Mutating a minibinder against an RNA 2',3'-cyclic phosphodiesterase

The target is the RNA 2',3'-cyclic phosphodiesterase of Paraliobacillus ryukyuensis.

Target sequence: MTENAHYFLAIPLPHHIKEWVRKQQNLFLNYGKLTYKHVVDSADFHITLKFLGAMSPTIIDELMNVLKIQVISSPFQLTIGGIGFFGLENHPRVSWLNVEKNEALINLYNQIEQVTLNNGFQQEKRAYQPHITLTKKWVKGDFDPSTYEEVQQVINEIKSISVTQMVLYQVKPQLTPRYQLVDTIRF

Starting binder sequence: MKVKPRMAEGLKELIEKDKSNDMLYDFYLRQLVRAVRAGSDKAFASNLYVFEANFGPLPDSILQ

All structures and outcomes here are computer predictions, and none has been measured.

The first mutant of the binder, F27→Y + Y49→W + V50→D, is predicted to be very harmful. In the starting design, F27 on helix 2 lies against the target's F51, L52 and G53. On helix 3, Y49 rests on target P173 and hydrogen bonds to Q174, while V50 touches target H6. The mutant has no reliable pose, so its contacts are unknown. An added hydroxyl, a bulkier ring or a charge replacing a nonpolar contact could each be responsible.

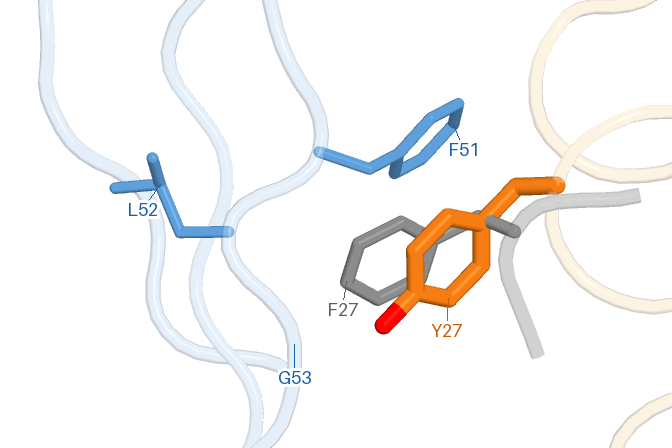
F27→Y beside target F51, L52 and G53, with the old side chain gray, the new one orange and the target's residues blue. The close-ups each come from a single predicted structure, whose polar contacts are dashed; the text goes by what most predictions agree on, which may be fewer bonds.

D26→S + F27→E + V50→I is also predicted to do great harm. Binder D26 forms a salt bridge with target R126, which serine cannot supply, and glutamate at 27 puts a charge where a ring meets a nonpolar patch. Both seem more disruptive than isoleucine's extra carbon at 50, but the complex is too uncertain to apportion blame.

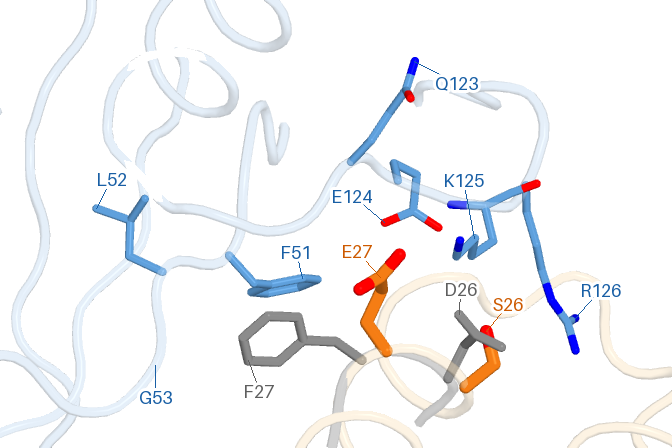
F27→E and D26→S laid onto the earlier design's pose, near target F51, L52, G53, E124 and R126.

F27→Y alone is predicted to be severely harmful. A single added hydroxyl leaves the model unable to place the binder with confidence. My inference is that the spot against target F51, L52 and G53 has either no room for that oxygen or no hydrogen bond partner for it. This mutation would be enough to account for the first mutant's result.

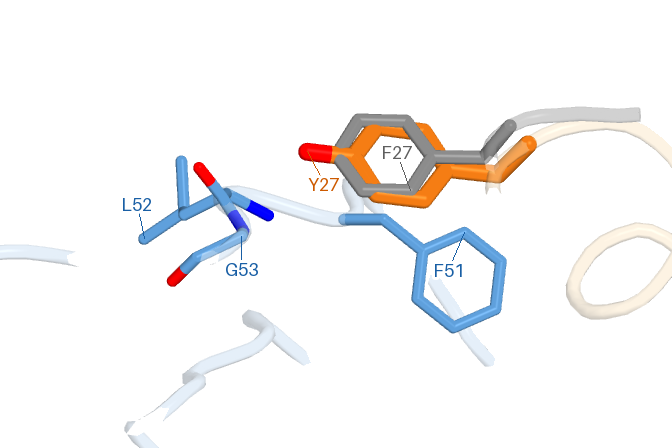
F27→Y next to target F51, L52 and G53.

For D18→F + N21→L + S46→D, the prediction is serious harm. In the binder's loop, D18 holds target R126 through a salt bridge and a backbone hydrogen bond, while N21 only grazes R126 and Q129. On helix 3, S46 hydrogen bonds to target H6. No dependable pose emerges. Losing the charge at 18 is a plausible cause, as is adding one at 46.

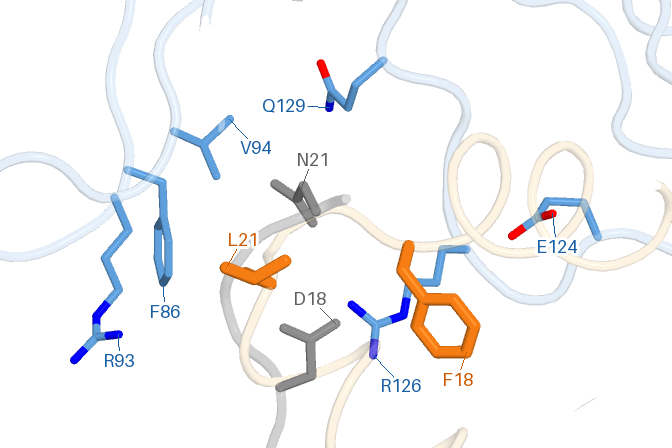
D18→F and N21→L laid onto the earlier design's pose, near target F86, R93, R126 and Q129.

S20→D + F27→E + F55→L is predicted to be highly harmful. Binder S20 sits in the loop against target F86, and F55 on helix 3 just brushes target K137. Again the binding mode is unresolved. Since even tyrosine is poorly tolerated at 27, glutamate there is the natural suspect, and little can be concluded about the other two mutations.

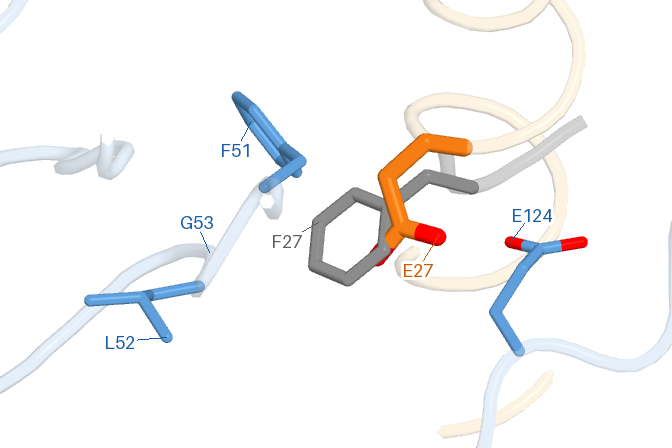
F27→E beside target F51, L52, G53 and E124.

Heavy harm is predicted for M23→Q + D26→E + Y28→K, all on helix 2. Binder M23 lies against target F51 and Y128, and Y28 both leans on and hydrogen bonds to target H6. Lysine gives up that ring, while a longer acid at 26 might reach closer to the like charge of target E124. With no trustworthy pose, these remain guesses.

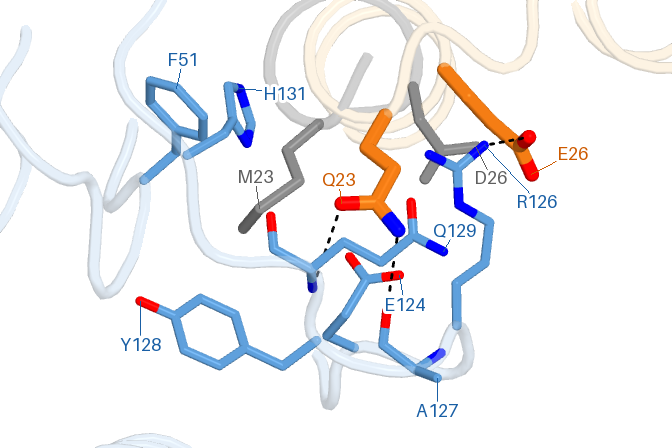
M23→Q and D26→E among target F51, E124, R126 and Y128.

D18→W is predicted to be harmful. The tryptophan settles against target R93 and abandons the aspartate's salt bridge and backbone hydrogen bond to R126. The binder also loses the I15 backbone bond to target R126, the S20 contact with F86 and the R30 contact with K125. Together with the earlier phenylalanine mutant, this suggests that a small acid positions the loop better than a large aromatic does.

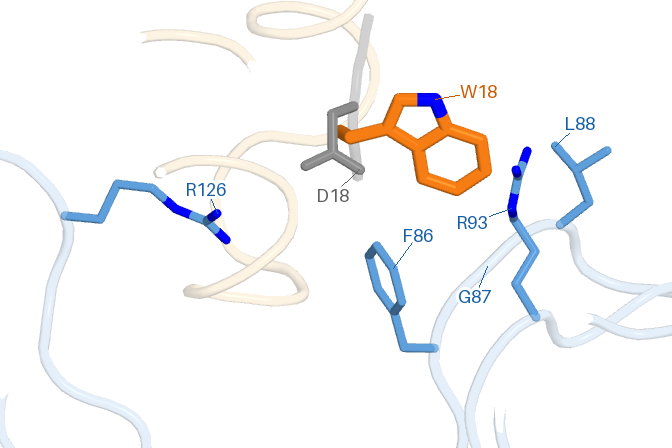
D18→W near target F86, R93 and R126.

K42→L is likewise predicted to do harm. This helix 3 lysine forms a salt bridge with target E3, whereas leucine finds no lasting contact. The backbone bonds from binder I15 and D18 to target R126 disappear too, so removing the charge pair may shift how the whole binder sits.

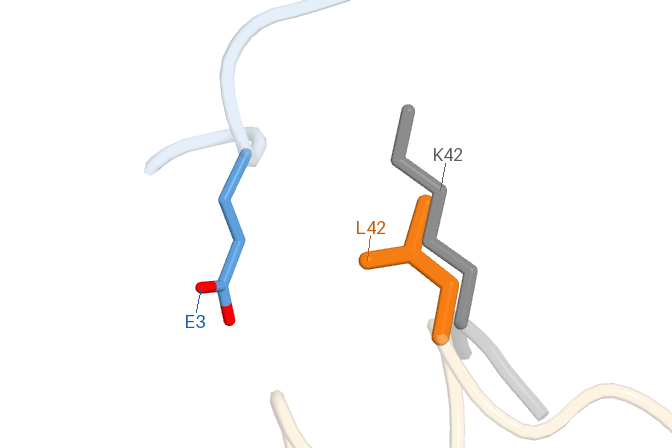
K42→L next to target E3.

S20→D is predicted to be helpful. The aspartate keeps serine's contact with target F86, and adds a hydrogen bond to the backbone of G87 and a salt bridge with R93. Binder D22 now reaches target F86 as well. A short carboxylate seems well suited to a site offering both a backbone NH and an arginine. This mutation was also in a very harmful triple, which shows how companions can mask a gain. S20→D is carried forward as the running best.

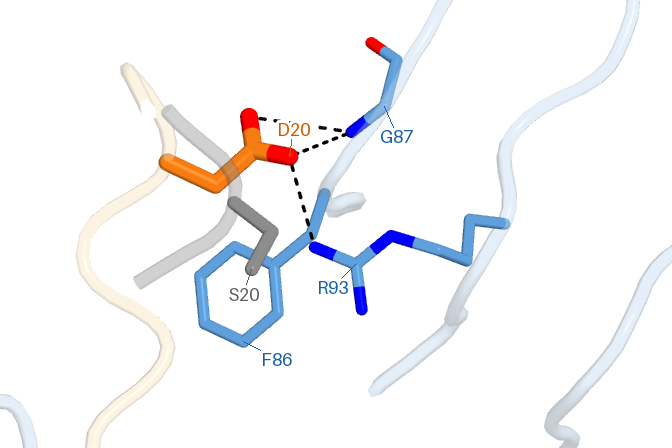
S20→D with target F86, G87 and R93.

A53→M is predicted to be harmless, with no real gain over the running best. On helix 3, the alanine only skims the target. Methionine lies against target P173 and R178 and makes a backbone hydrogen bond to K137, but binder Y49 loses its hydrogen bond to target Q174. The gains and the loss may simply cancel, and A53 stays.

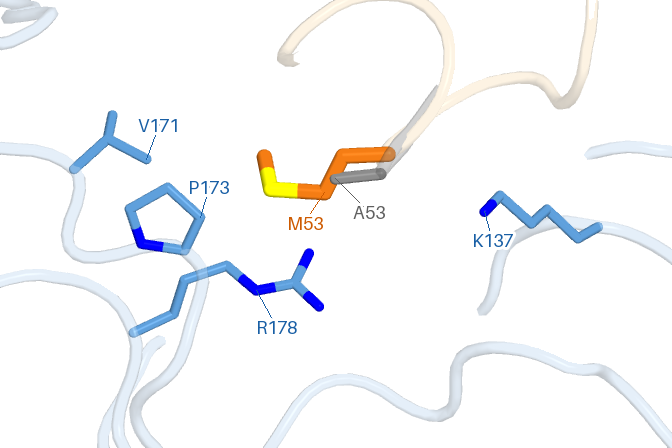
A53→M among target K137, V171, P173 and R178.

D20→E + D26→Q + Y28→Q is predicted to be strongly harmful. Binder E20 keeps the salt bridge to target R93 but not the bond to the G87 backbone. Q26 still touches target R126 without a charge to pair with it, and Q28 lets go of target H6. Binder R30 gains a salt bridge to target E124, but D18 loses its own to R126, and E52 loses a backbone bond to K137. The damage is spread too widely to pin on one mutation.

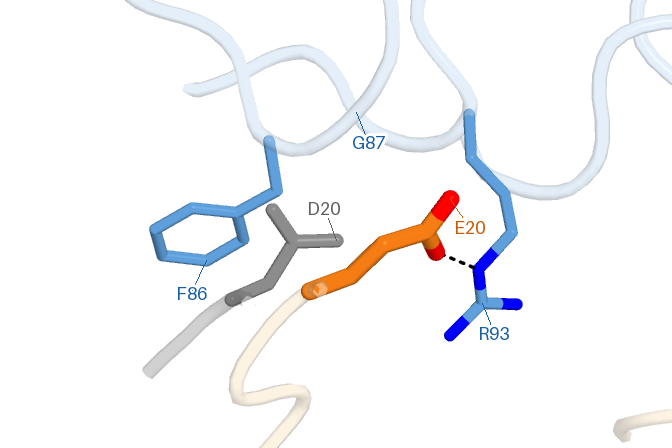
D20→E with target F86, G87 and R93.

The prediction for Y25→A is that it is harmful. This helix 2 tyrosine makes only glancing contact with target R93, yet trimming it rearranges the binder's loop. Binder N21 gains bonds to target R93 and R126, and D22 meets V94, but the I15 and D18 links to R126 and the D20 bond to G87 are lost. The ring probably helps support the loop.

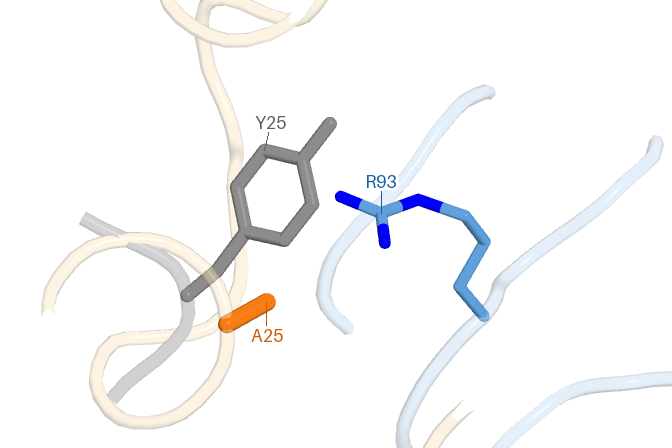
Y25→A next to target R93.

M23→Q + Y25→F + P57→D is predicted to help. In the running best, M23 lies against target E124 and Y128. Glutamine keeps that packing, touches F51, and hydrogen bonds to target Y109 and the R126 backbone, so its amide seems to use partners that methionine leaves unused. Binder F25 packs properly on target R93, while loop position 57 stays off the target either way. Binder D20 loses its salt bridge to R93 but gains a backbone bond to target R126, N21 meets A127, and A53 bonds to R178 through its backbone. Q23 is an appealing explanation, though it is not isolated. All three mutations join the running best.

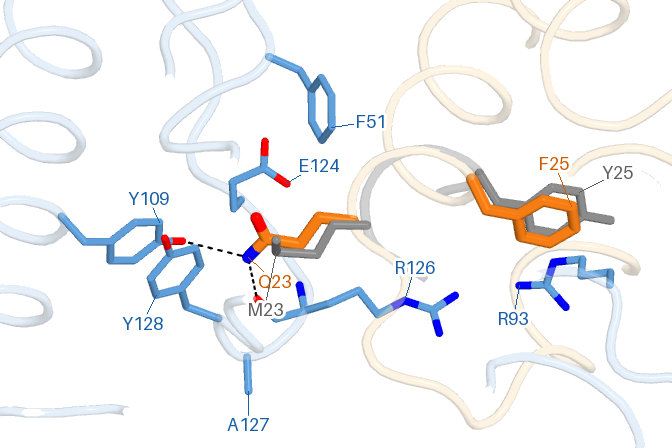
M23→Q and Y25→F among target F51, R93, Y109, R126 and Y128.

F27→Y + A53→K + N54→Q is predicted to be very harmful, and it yields no credible pose. In the running best, binder A53 makes backbone hydrogen bonds to target K137 and R178, and N54 hydrogen bonds to target K136. A lysine among those positive residues could be repelled, but tyrosine at 27 has already done this much damage by itself.

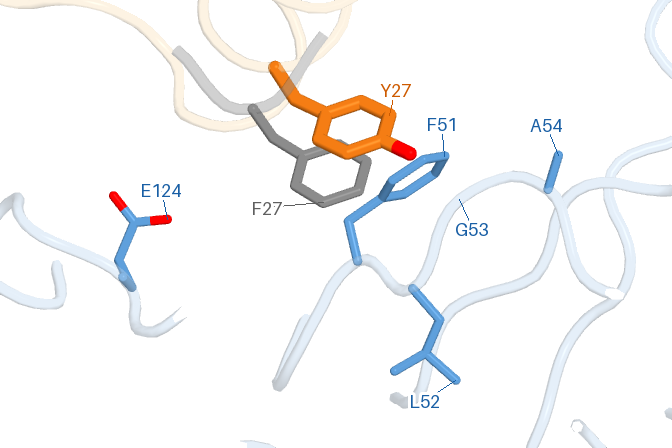
F27→Y beside target F51, L52, G53 and A54.

L24→Q comes out as helpful in the prediction. The helix 2 leucine rests on target F51, and glutamine preserves that contact while adding a hydrogen bond to target K136. Binder S46 gains a backbone bond to target H6, and Q23 slips off F51. Position 24 appears to border both nonpolar and charged surface, which suits a side chain with a carbon stem and a polar tip. The running best now includes Q24.

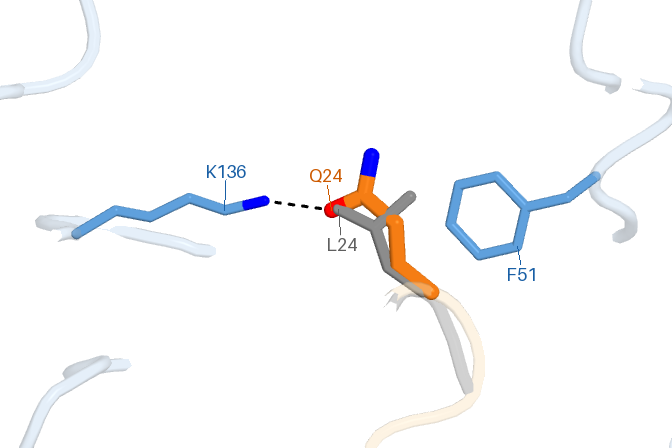
L24→Q with target F51 and K136.

R34→E is predicted to be harmless, leaving things about where they were. The helix 2 arginine lies against target Q122, which glutamate hardly reaches. Since even reversing the charge makes little difference, this contact probably contributes little. R34 is retained.

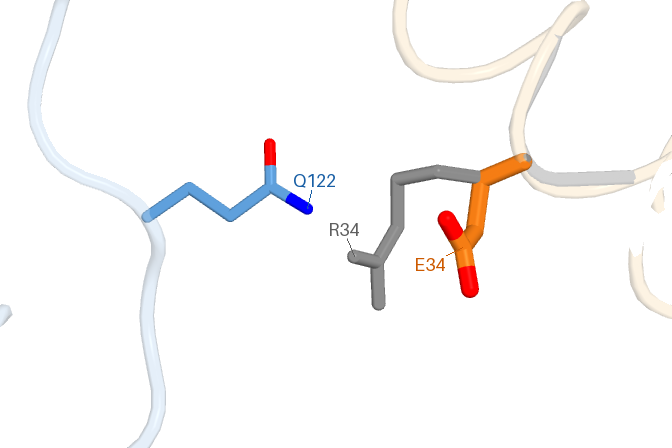
R34→E next to target Q122.

I15→T, on helix 1, is predicted to be extremely harmful. The contacts do not explain it: the backbone hydrogen bond to target R126 survives, binder D18 gains packing on R126, and D20 regains its salt bridge with target R93. Perhaps isoleucine supports the binder's own fold in a way that the smaller, polar threonine cannot.

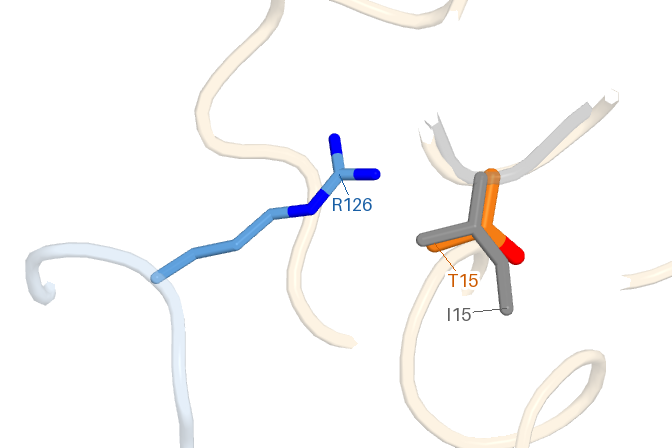
I15→T next to target R126.

The best design overall therefore carries S20→D + M23→Q + L24→Q + Y25→F + P57→D. It is predicted to bind far better than the starting design, with a confidently modelled interface.

Final binder sequence: MKVKPRMAEGLKELIEKDKDNDQQFDFYLRQLVRAVRAGSDKAFASNLYVFEANFGDLPDSILQ

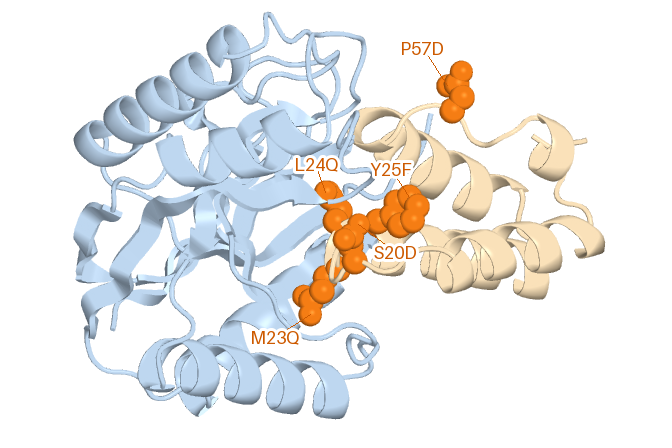
The whole final complex, with the target pale blue, the binder pale orange and the side chains that differ from the start as orange spheres.

For this target, the predictions favor phenylalanine at binder position 27, against target F51, L52 and G53. They also favor short acids around the target's arginines: binder D18 and D26 pair with R126, D18 and D22 pair with R93, and D20 reaches the G87 backbone. Glutamine suits binder position 24, where it spans target F51 and K136. Glutamine at 23, bonding to target Y109, and phenylalanine at 25, against target R93, are supported only as part of a group.

Binder Y28, S46 and V50 meet target H6, while Y49, E52, A53 and N54 cover the patch formed by target K136, K137, P173, Q174 and R178. These are reasonable to keep, though mostly untested alone. Positions 34 and 53 each tolerate the one substitution tried there alone.

The predictions argue against tyrosine, and probably glutamate, at 27, a large aromatic at 18, alanine at 25 and threonine at 15. They also disfavor leucine at 42, even though the lysine's salt bridge to target E3 is absent from the final model.